Biochemist: Our target is aspartate kinase from Oscillospiraceae, possibly just one domain of it. The surface our 63-residue minibinder covers is made of a helix, the loop that follows it and a neighbouring strand, with a few residues from elsewhere at the rim. These are the two chains.
Target sequence: MDGVGVTKITVSEDVALVTFCRMPMDPTVMAGVFSDLASAGINVDMISQTAPQGRTVDLSFTIPSCDLLAVLDILNHFREAHPNVRPMMSNGNCKIQLYGEEMRELCGVAASVVSAVAQSGADLMLITTSEVDISLLIPQTCCMDAVRALERTFSVQASYE
Starting binder sequence: MEKWEAILDVYIYKDGSEKLIGRYTVVNDNSSEVIKRAKEIVKEALKEYPGLRIIIEFSQVEQ

Here is the predicted structure of the unmutated complex.
């Protein structure tokens, strides 16, 4: 049975994932990171933070892969102030955005999305949601398989950017 | 003595899967040198094979 609640699928390639592990809970630290990225002209997307583990959180976000080297420059001064933070990065991902106005009124859309990705065998690096969209970050090498599974599940043809 | 570390894993897509083709470990007393070396490794790898996937992890280590 086909899934419902998704009417548009958009794929963006060449996306990098940045994760700051063990970031202090203090929101002024996170604010500094985003301020530095903004000052460098780096566009961030798919921002996600874990619930605190002790007094730290893990912060993840995406950037265009072409900005990866610029982010490395930003890390230099950040790491000296916060030596216990463990930044991690990977390039070569794609973002798959699933949009549907009816999502706000339906349950089970996320379950259908994640089940399709699981059936495709693709790794899921990051997931973010709003009331009307679900965005996935998937290694570019598995992106086609994930996209095909999602297209079949929701009977929507993906567009690429 | 405290040191800064970067580990870089480099993958190429070949025969339908990602294959690890290199692992680089950079260690230095100076965090800026770790970042500089990590940037050089990334630039060199992508110049040779633009479609490589690179995974980077930074940490501070003792000795």
């Amino acid at each position: 049975m086909d899934g419902v609640g998704v009417t548009k699928i958009t794929v963006s390639e060449d996306v990098a994932l940045v994760t700051f592990c063990r970031m202090p809970m203090d929101p002024t630290v996170m604010a500094g990171v985003f301020s530095d990225l903004a000052s460098a002209g780096i566009n961030v997307d798919m921002i996600s933070q874990t619930a605190p583990q002790g007094r730290t959180v893990d912060l993840s976000f995406t950037i265009p892969s072409c900005d990866l080297l610029a982010v490395l420059d930003i890390l230099n001064h950040f790491r000296e102030a916060h030596p216990n933070v463990r930044p991690m990065m990977s390039n070569g991902n794609c973002k798959i955005q699933l949009y549907g106005e009816e999502m706000r009124e339906l349950c089970g859309v996320a379950a259908s999305v994640v089940s399709a990705v699981a059936q495709s065998g693709a790794d899921l690096m990051l997931i973010t949601t709003s009331e009307v969209d679900i965005s996935l970050l998937i290694p570019q090498t598995c992106c086609m398989d994930a996209v095909r599974a999602l297209e079949r599940t929701f009977s929507v043809q993906a567009s690429y950017e | 003595m405290e040191k800064w570390e970067a580990i870089l894993d480099v993958y190429i897509y070949k025969d339908g899967s990602e294959k690890l083709i290199g692992r680089y470990t950079v260690v230095n007393d100076n965090s800026s040198e770790v970042i500089k070396r990590a940037k050089e490794i990334v630039k060199e790898a992508l110049k040779e094979y633009p479609g490589l996937r690179i995974i980077i992890e930074f940490s501070q280590v003792e000795q």
What holds them together at the outset?

Structural biologist: In the model, the binder's third strand runs beside the target strand around M88 to N91, and I54 and I56 pair with it backbone to backbone. Binder F58 sits on the target's helix, near L72 and L75. The binder's first helix lies over the same target helix, where K39 forms a salt bridge with target D73. One caution: the structures and the verdicts on binding are all computed, and no experiment stands behind them.

Biochemist: The first mutant combines S32→Y, I54→S, F58→Q and Q60→D. S32 hydrogen-bonds to target N76, and the backbone of I54 bonds to N91. F58 packs against L72, L75, R79, P87 and M89, while Q60 only comes near R79 and P83. Is this mutant predicted to bind the target more or less avidly?

Structural biologist: Far less avidly, it seems, so the parent sequence stands. The model finds no placement it can trust, so there are no new contacts to read. Polar glutamine probably suits the nonpolar patch under F58 poorly, but with four mutations together none can be singled out.

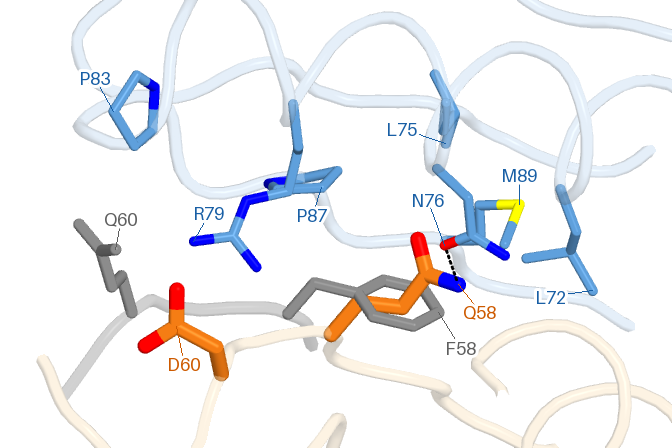
Close-up of F58→Q and Q60→D, with old side chains in gray, new ones in orange, and target residues L72, L75, N76, R79, P83, P87 and M89 in blue. Throughout, dashed lines are the polar contacts of just the one model drawn; some don't hold up in repeat predictions, and the text doesn't count them.

Biochemist: Next is G16→K alone, in a binder loop. G16 has no lasting contact with the target. Would this be considered an affinity-maturing change?

Structural biologist: Yes, it is predicted to mature affinity, and K16 joins the parent sequence. Yet the lysine makes no steady contact with the target either, so the contacts don't explain the gain.

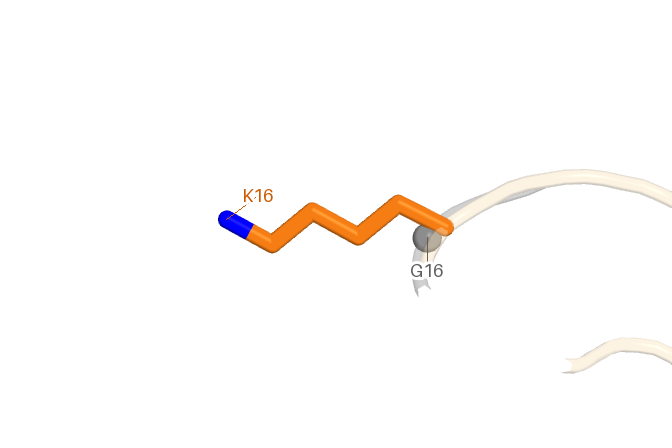
Close-up of G16→K, with no target residue near enough to be drawn.

Biochemist: Now S59→G, on the third strand. The backbone of S59 hydrogen-bonds to target R79, and the residue packs against R86. Is the mutant predicted to be an improvement on the parent sequence?

Structural biologist: No, roughly equal, so the parent keeps S59. G59 loses the bond to R79 and only grazes R86. Binder F58 lets go of L72 and M89, and I35 of L75. In return, E5 forms a salt bridge with R86, and S31 and S32 both bond to N76. Perhaps these gains and losses cancel out.

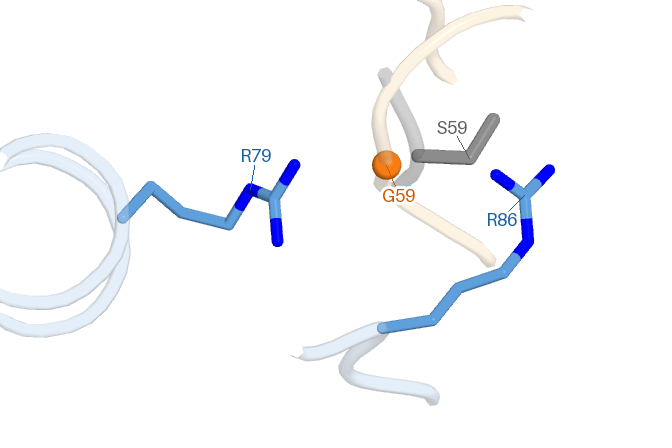
Close-up of S59→G with target residues R79 and R86.

Biochemist: The next mutant carries K39→R, L46→F, L52→M and E57→S. K39 packs on target L69, L72 and D73 and forms a salt bridge with D73. L46 is merely close to N91, and the backbone of L52 bonds to N91. E57 pairs with R86 and packs on M88. Is the combination likely to be harmful to binding?

Structural biologist: Yes, likely harmful by the prediction, and the parent is unchanged. R39 keeps the salt bridge to D73 but packs only on L69. F46 is still just close to N91, and M52 loses its backbone bond there. S57 has no charge to offer R86, which may be part of the cost, though the four mutations can't be separated.

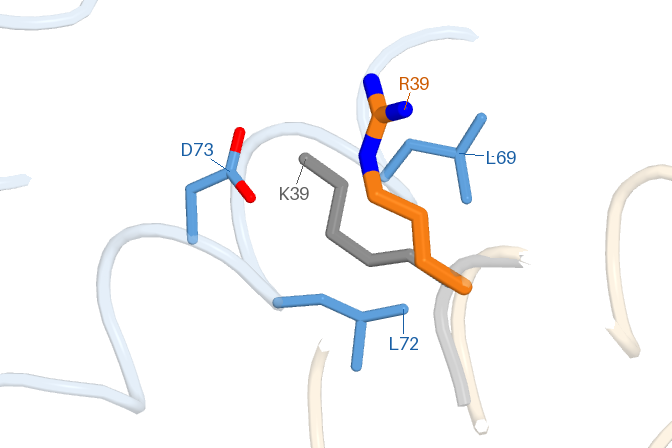
Close-up of K39→R with target residues L69, L72 and D73.

Biochemist: Then S31→E with I55→D. S31, on the binder's first helix, lies near target N76, R79 and E80 without firm contact. I55 is similarly loose beside M89 and S90. Is predicted binding worse or better?

Structural biologist: Worse, so neither is carried forward. Both new side chains do find partners: E31 forms a salt bridge with R79, and D55 hydrogen-bonds to S90. But binder R53 loses its bonds to N91, G92 and N93, which may outweigh what is gained.

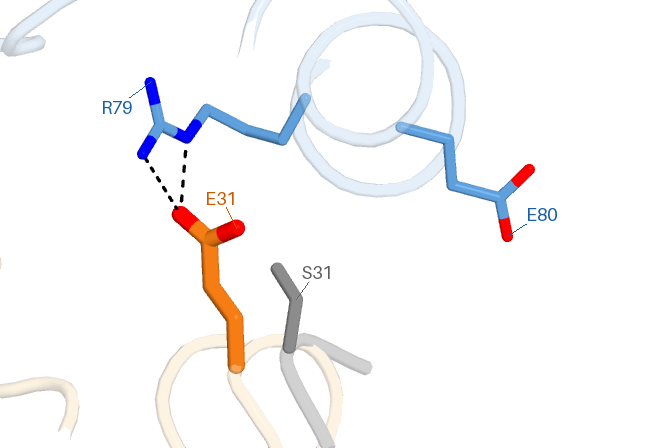
Close-up of S31→E with target residues R79 and E80.

Biochemist: Now E18→L, L46→Y and R53→A. E18 packs on target T141, and L46 sits loosely by N91. The side chain of R53 bonds to the backbone of N91 and G92 and to N93, and it packs on P139. Is this mutant expected to bind more or less avidly?

Structural biologist: Far less avidly, it seems, and the parent sequence remains. The model again gives no dependable pose. Alanine is too short and nonpolar to replace arginine's hydrogen bonds, a plausible part of the loss, but the other two mutations may contribute.

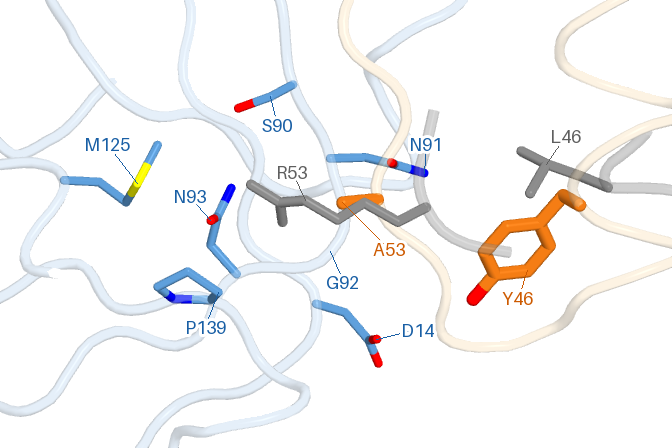
Close-up of R53→A and L46→Y with target residues D14, S90, N91, G92, N93, M125 and P139.

Biochemist: The following mutant has W4→D, I35→L and K39→Y. W4, on the first strand, packs on target R79 and P83. I35 packs on L72, L75 and N76, and K39 has its packing and its salt bridge with D73. Would this be considered affinity-maturing?

Structural biologist: No, it is predicted to erode affinity severely, so the parent holds. D4 touches nothing steadily. L35 exchanges L72 for R79. Y39 still packs on L69, L72 and D73, but it has no positive charge for D73, a likely contributor. Elsewhere, E57 loses its salt bridge with R86, F58 its packing on L75 and S59 its backbone bond to R79.

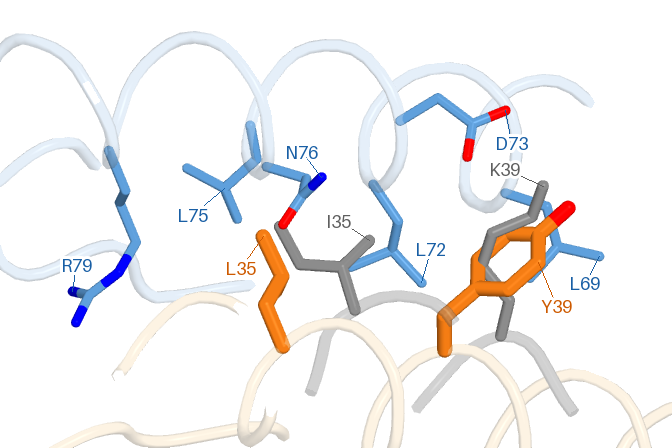
Close-up of I35→L and K39→Y with target residues L69, L72, D73, L75, N76 and R79.

Biochemist: Next come R53→D, I55→L, F58→V and S59→A. R53 holds N91, G92 and N93, and I55 is only near M89 and S90. F58 covers L72, L75, R79, P87 and M89, while S59 meets R79 and R86. Is this variant predicted to improve on the parent sequence?

Structural biologist: No, it's a large step backward, and nothing is kept. No credible pose emerges, so the new contacts are unknown. Valine is smaller than phenylalanine and may leave the patch under position 58 poorly filled, though R53→D could matter just as much.

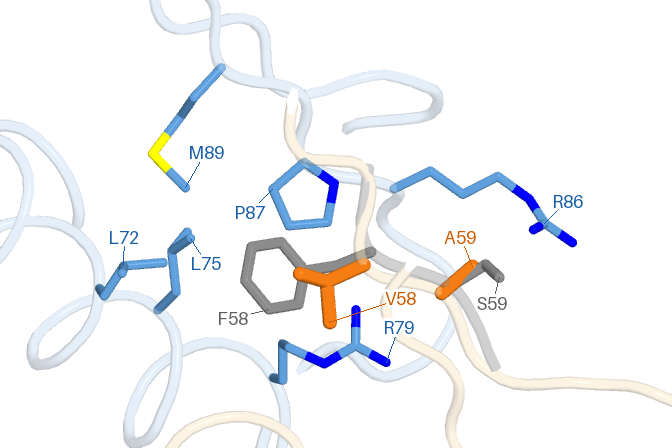
Close-up of F58→V and S59→A with target residues L72, L75, R79, R86, P87 and M89.

Biochemist: Now N30→K with K39→L. N30 is in a loop with no steady target contact, and K39 is the residue paired with D73. Is the change likely to be harmful to binding?

Structural biologist: Yes, the prediction is strongly harmful, so K39 stays in the parent. K30 doesn't settle on the target either. L39 still packs on L69 and L72 but can't form a salt bridge with D73, which is the likeliest reason. F58 also loses M89.

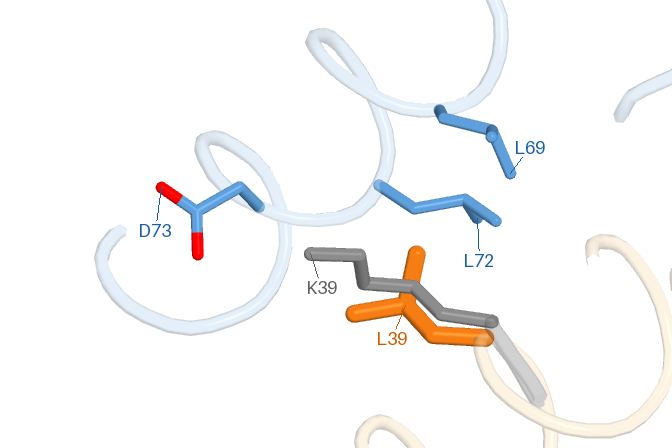
Close-up of K39→L with target residues L69, L72 and D73.

Biochemist: The next mutant has W4→P, E5→R and Q63→V. W4 packs on R79 and P83, E5 is just within reach of R79, and Q63 touches nothing steadily. Is predicted binding worse or better?

Structural biologist: Much worse, and the parent sequence is retained. None of the three new residues holds a steady contact. S31 gains bonds to N76 and E80, and I56 packs on L72, but Y13 and E18 both leave T141 and I35 leaves L75. Losing the aromatic ring at position 4 may hurt, although E5→R could too.

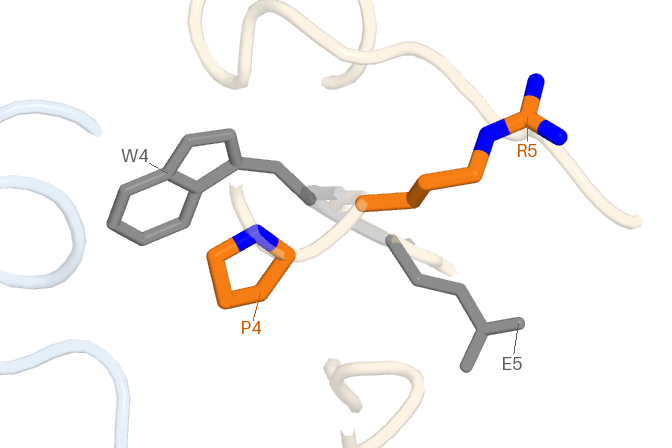
Close-up of W4→P and E5→R, the old binder laid onto the new pose, with no target residue near enough to be drawn.

Biochemist: Then E18→V, R53→L, E57→I and F58→I. E18 packs on T141, R53 bonds to N91, G92 and N93, E57 pairs with R86, and F58 covers its patch on the helix and loop. More or less avid, by the model?

Structural biologist: Far less avid, it seems, so the parent is unchanged. The whole binder shifts. V18 loses T141, L53 packs only on S90, I57 rests on R86 without a salt bridge, and I58 keeps only R79. The mutations remove two charged side chains that had partners, a probable cost, but the shift blurs any single cause.

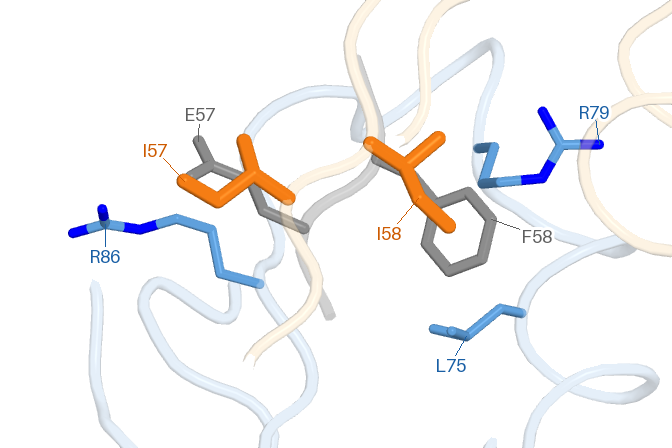
Close-up of F58→I and E57→I, the old binder laid onto the new pose, with target residues L75, R79 and R86.

Biochemist: Now a single mutation, I54→N. The backbone of I54 makes hydrogen bonds with target N91. Is this an affinity-maturing change?

Structural biologist: No, it is predicted to erode affinity, and I54 stays. N54 keeps the backbone pairing with N91 but loses the additional backbone bond. R53 drops G92 and N93, and I35 drops L75, while S32 gains N76. A polar side chain seems to suit this stretch of strand less well than isoleucine.

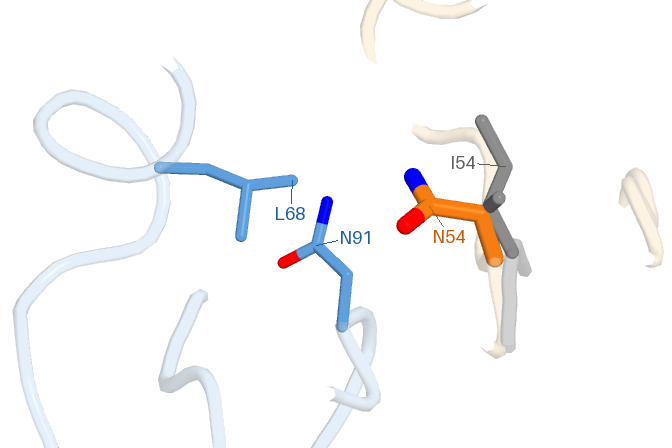
Close-up of I54→N with target residues L68 and N91.

Biochemist: Next, Y13→L, S17→T, L52→V and F58→L. Y13 packs on T141, S17 touches nothing steadily, the backbone of L52 bonds to N91, and F58 covers L72, L75, R79, P87 and M89. Is the variant predicted to be an improvement on the parent?

Structural biologist: Yes, an improvement, and all four join the parent sequence. L13 still packs on T141, and V52 keeps its backbone bond. L58 holds L75, R79 and P87 but gives up L72 and M89. S31 now bonds to N76 and E80, and the backbone of E5 to R79, though I35 loses L72 and L75 and K39 loses L72. Leucine probably works at 58 because it stays nonpolar, but the gain belongs to the set.

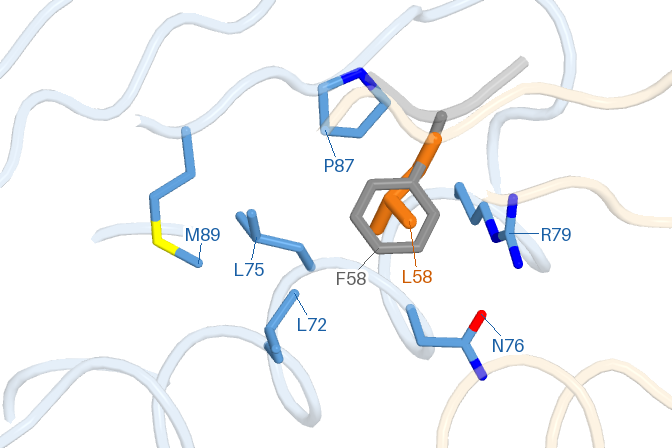
Close-up of F58→L with target residues L72, L75, N76, R79, P87 and M89.

Biochemist: Now V42→I and L46→F, both on the binder's first helix. V42 packs on target L69, and L46 is just close to N91. Is the pair likely to be harmful?

Structural biologist: No, likely beneficial, so both enter the parent. I42 keeps L69, and F46 packs on L68 and N91. I35 and L58 also reach L72, though I56 leaves it. The larger side chains may simply cover more of the target helix, but we can't tell which one matters more.

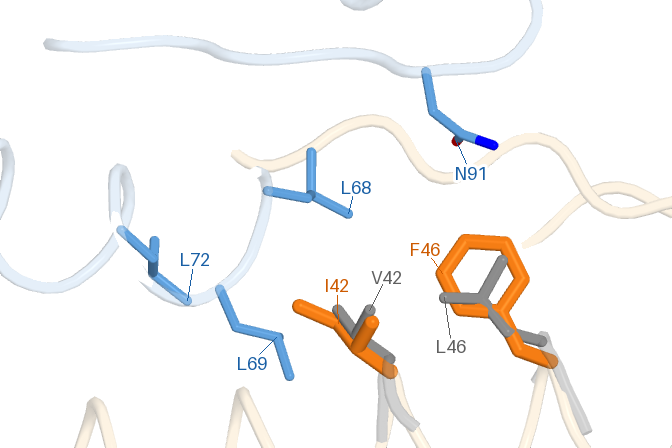
Close-up of V42→I and L46→F with target residues L68, L69, L72 and N91.

Biochemist: Here is S31→E by itself. In the current parent, S31 hydrogen-bonds to N76 and E80 and packs on E80. Is predicted binding worse or better?

Structural biologist: Worse, so S31 is kept. E31 packs on N76 and R79 and forms a salt bridge with R79, yet W4 loses E80, the backbone of E5 loses R79, and F46 loses L68. K39, R53 and I56 each pick up a contact, evidently not enough. Perhaps a negative side chain is unwelcome so near the target's own E80.

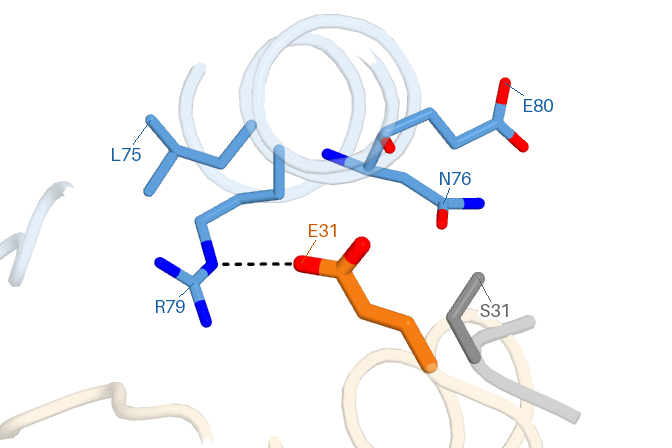
Close-up of S31→E with target residues L75, N76, R79 and E80.

Biochemist: And W4→Y, I21→V and S59→G together? W4 packs on R79 and E80, I21 has no steady contact, and the backbone of S59 bonds to R79. Is the mutant expected to bind more or less avidly?

Structural biologist: More avidly, it seems, and all three are adopted. Y4 still packs on R79 and E80, as another aromatic residue plausibly would, and G59 keeps the backbone bond. E5 gains a salt bridge with R86, E57 packs on R86, and L58 exchanges P87 for N76. The credit can't be divided among the three.

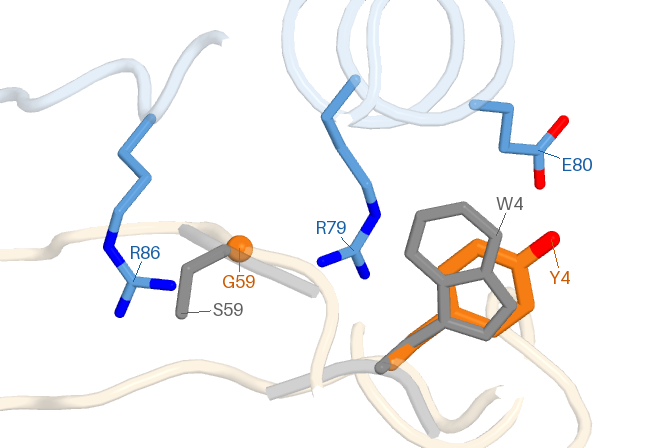
Close-up of W4→Y and S59→G with target residues R79, E80 and R86.

Biochemist: So where does that leave the design?

Structural biologist: That mutant is the best overall, and it is predicted to be far better than the start. It carries W4→Y, Y13→L, G16→K, S17→T, I21→V, V42→I, L46→F, L52→V, F58→L and S59→G. In its final model, K16 also forms a salt bridge with target D145.
Final binder sequence: MEKYEAILDVYILKDKTEKLVGRYTVVNDNSSEVIKRAKEIIKEAFKEYPGVRIIIELGQVEQ

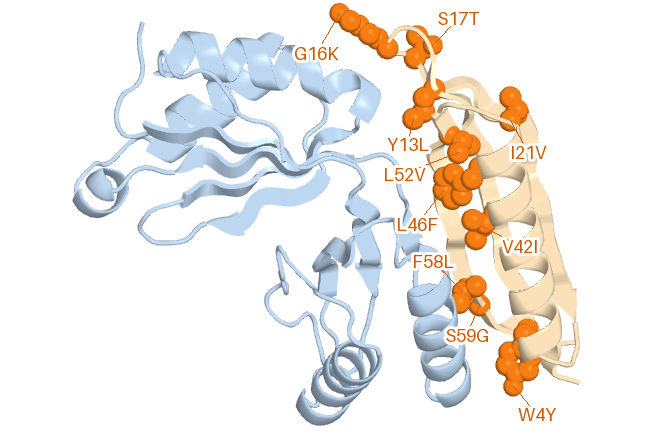
The whole final complex, target in pale blue and binder in pale orange, with the side chains that differ from the start as orange spheres.

Biochemist: What, then, does this target want from a binder?

Structural biologist: The predictions favor a nonpolar centre with well-placed charges around it. Position 58 wants leucine or phenylalanine over L72, L75 and R79; glutamine, valine and isoleucine appear only in badly losing sets. On the helix, isoleucine at 35 and 42 suits L69 and L72. Phenylalanine at 46 sits in one winning and one losing set, so it is only a reasonable choice.

Position 39 wants lysine opposite D73. Leucine, tyrosine and arginine all come in losing sets, and leucine is the clearest warning because its companion mutation touches nothing. Arginine at 53, for N91 to N93, and glutamate at 57, for R86, also look worth keeping, though their replacements were never tried alone.

Along the strand, keep isoleucine at 54, since asparagine alone is predicted to weaken binding. Keep serine at 31, because glutamate there scores worse alone as well as in a pair, despite its salt bridge. Position 4 favors an aromatic residue, while 59 tolerates serine or glycine. Above all, avoid polar residues in the nonpolar patch and the loss of a charge that has a partner, and don't assume that one new salt bridge pays for contacts lost elsewhere.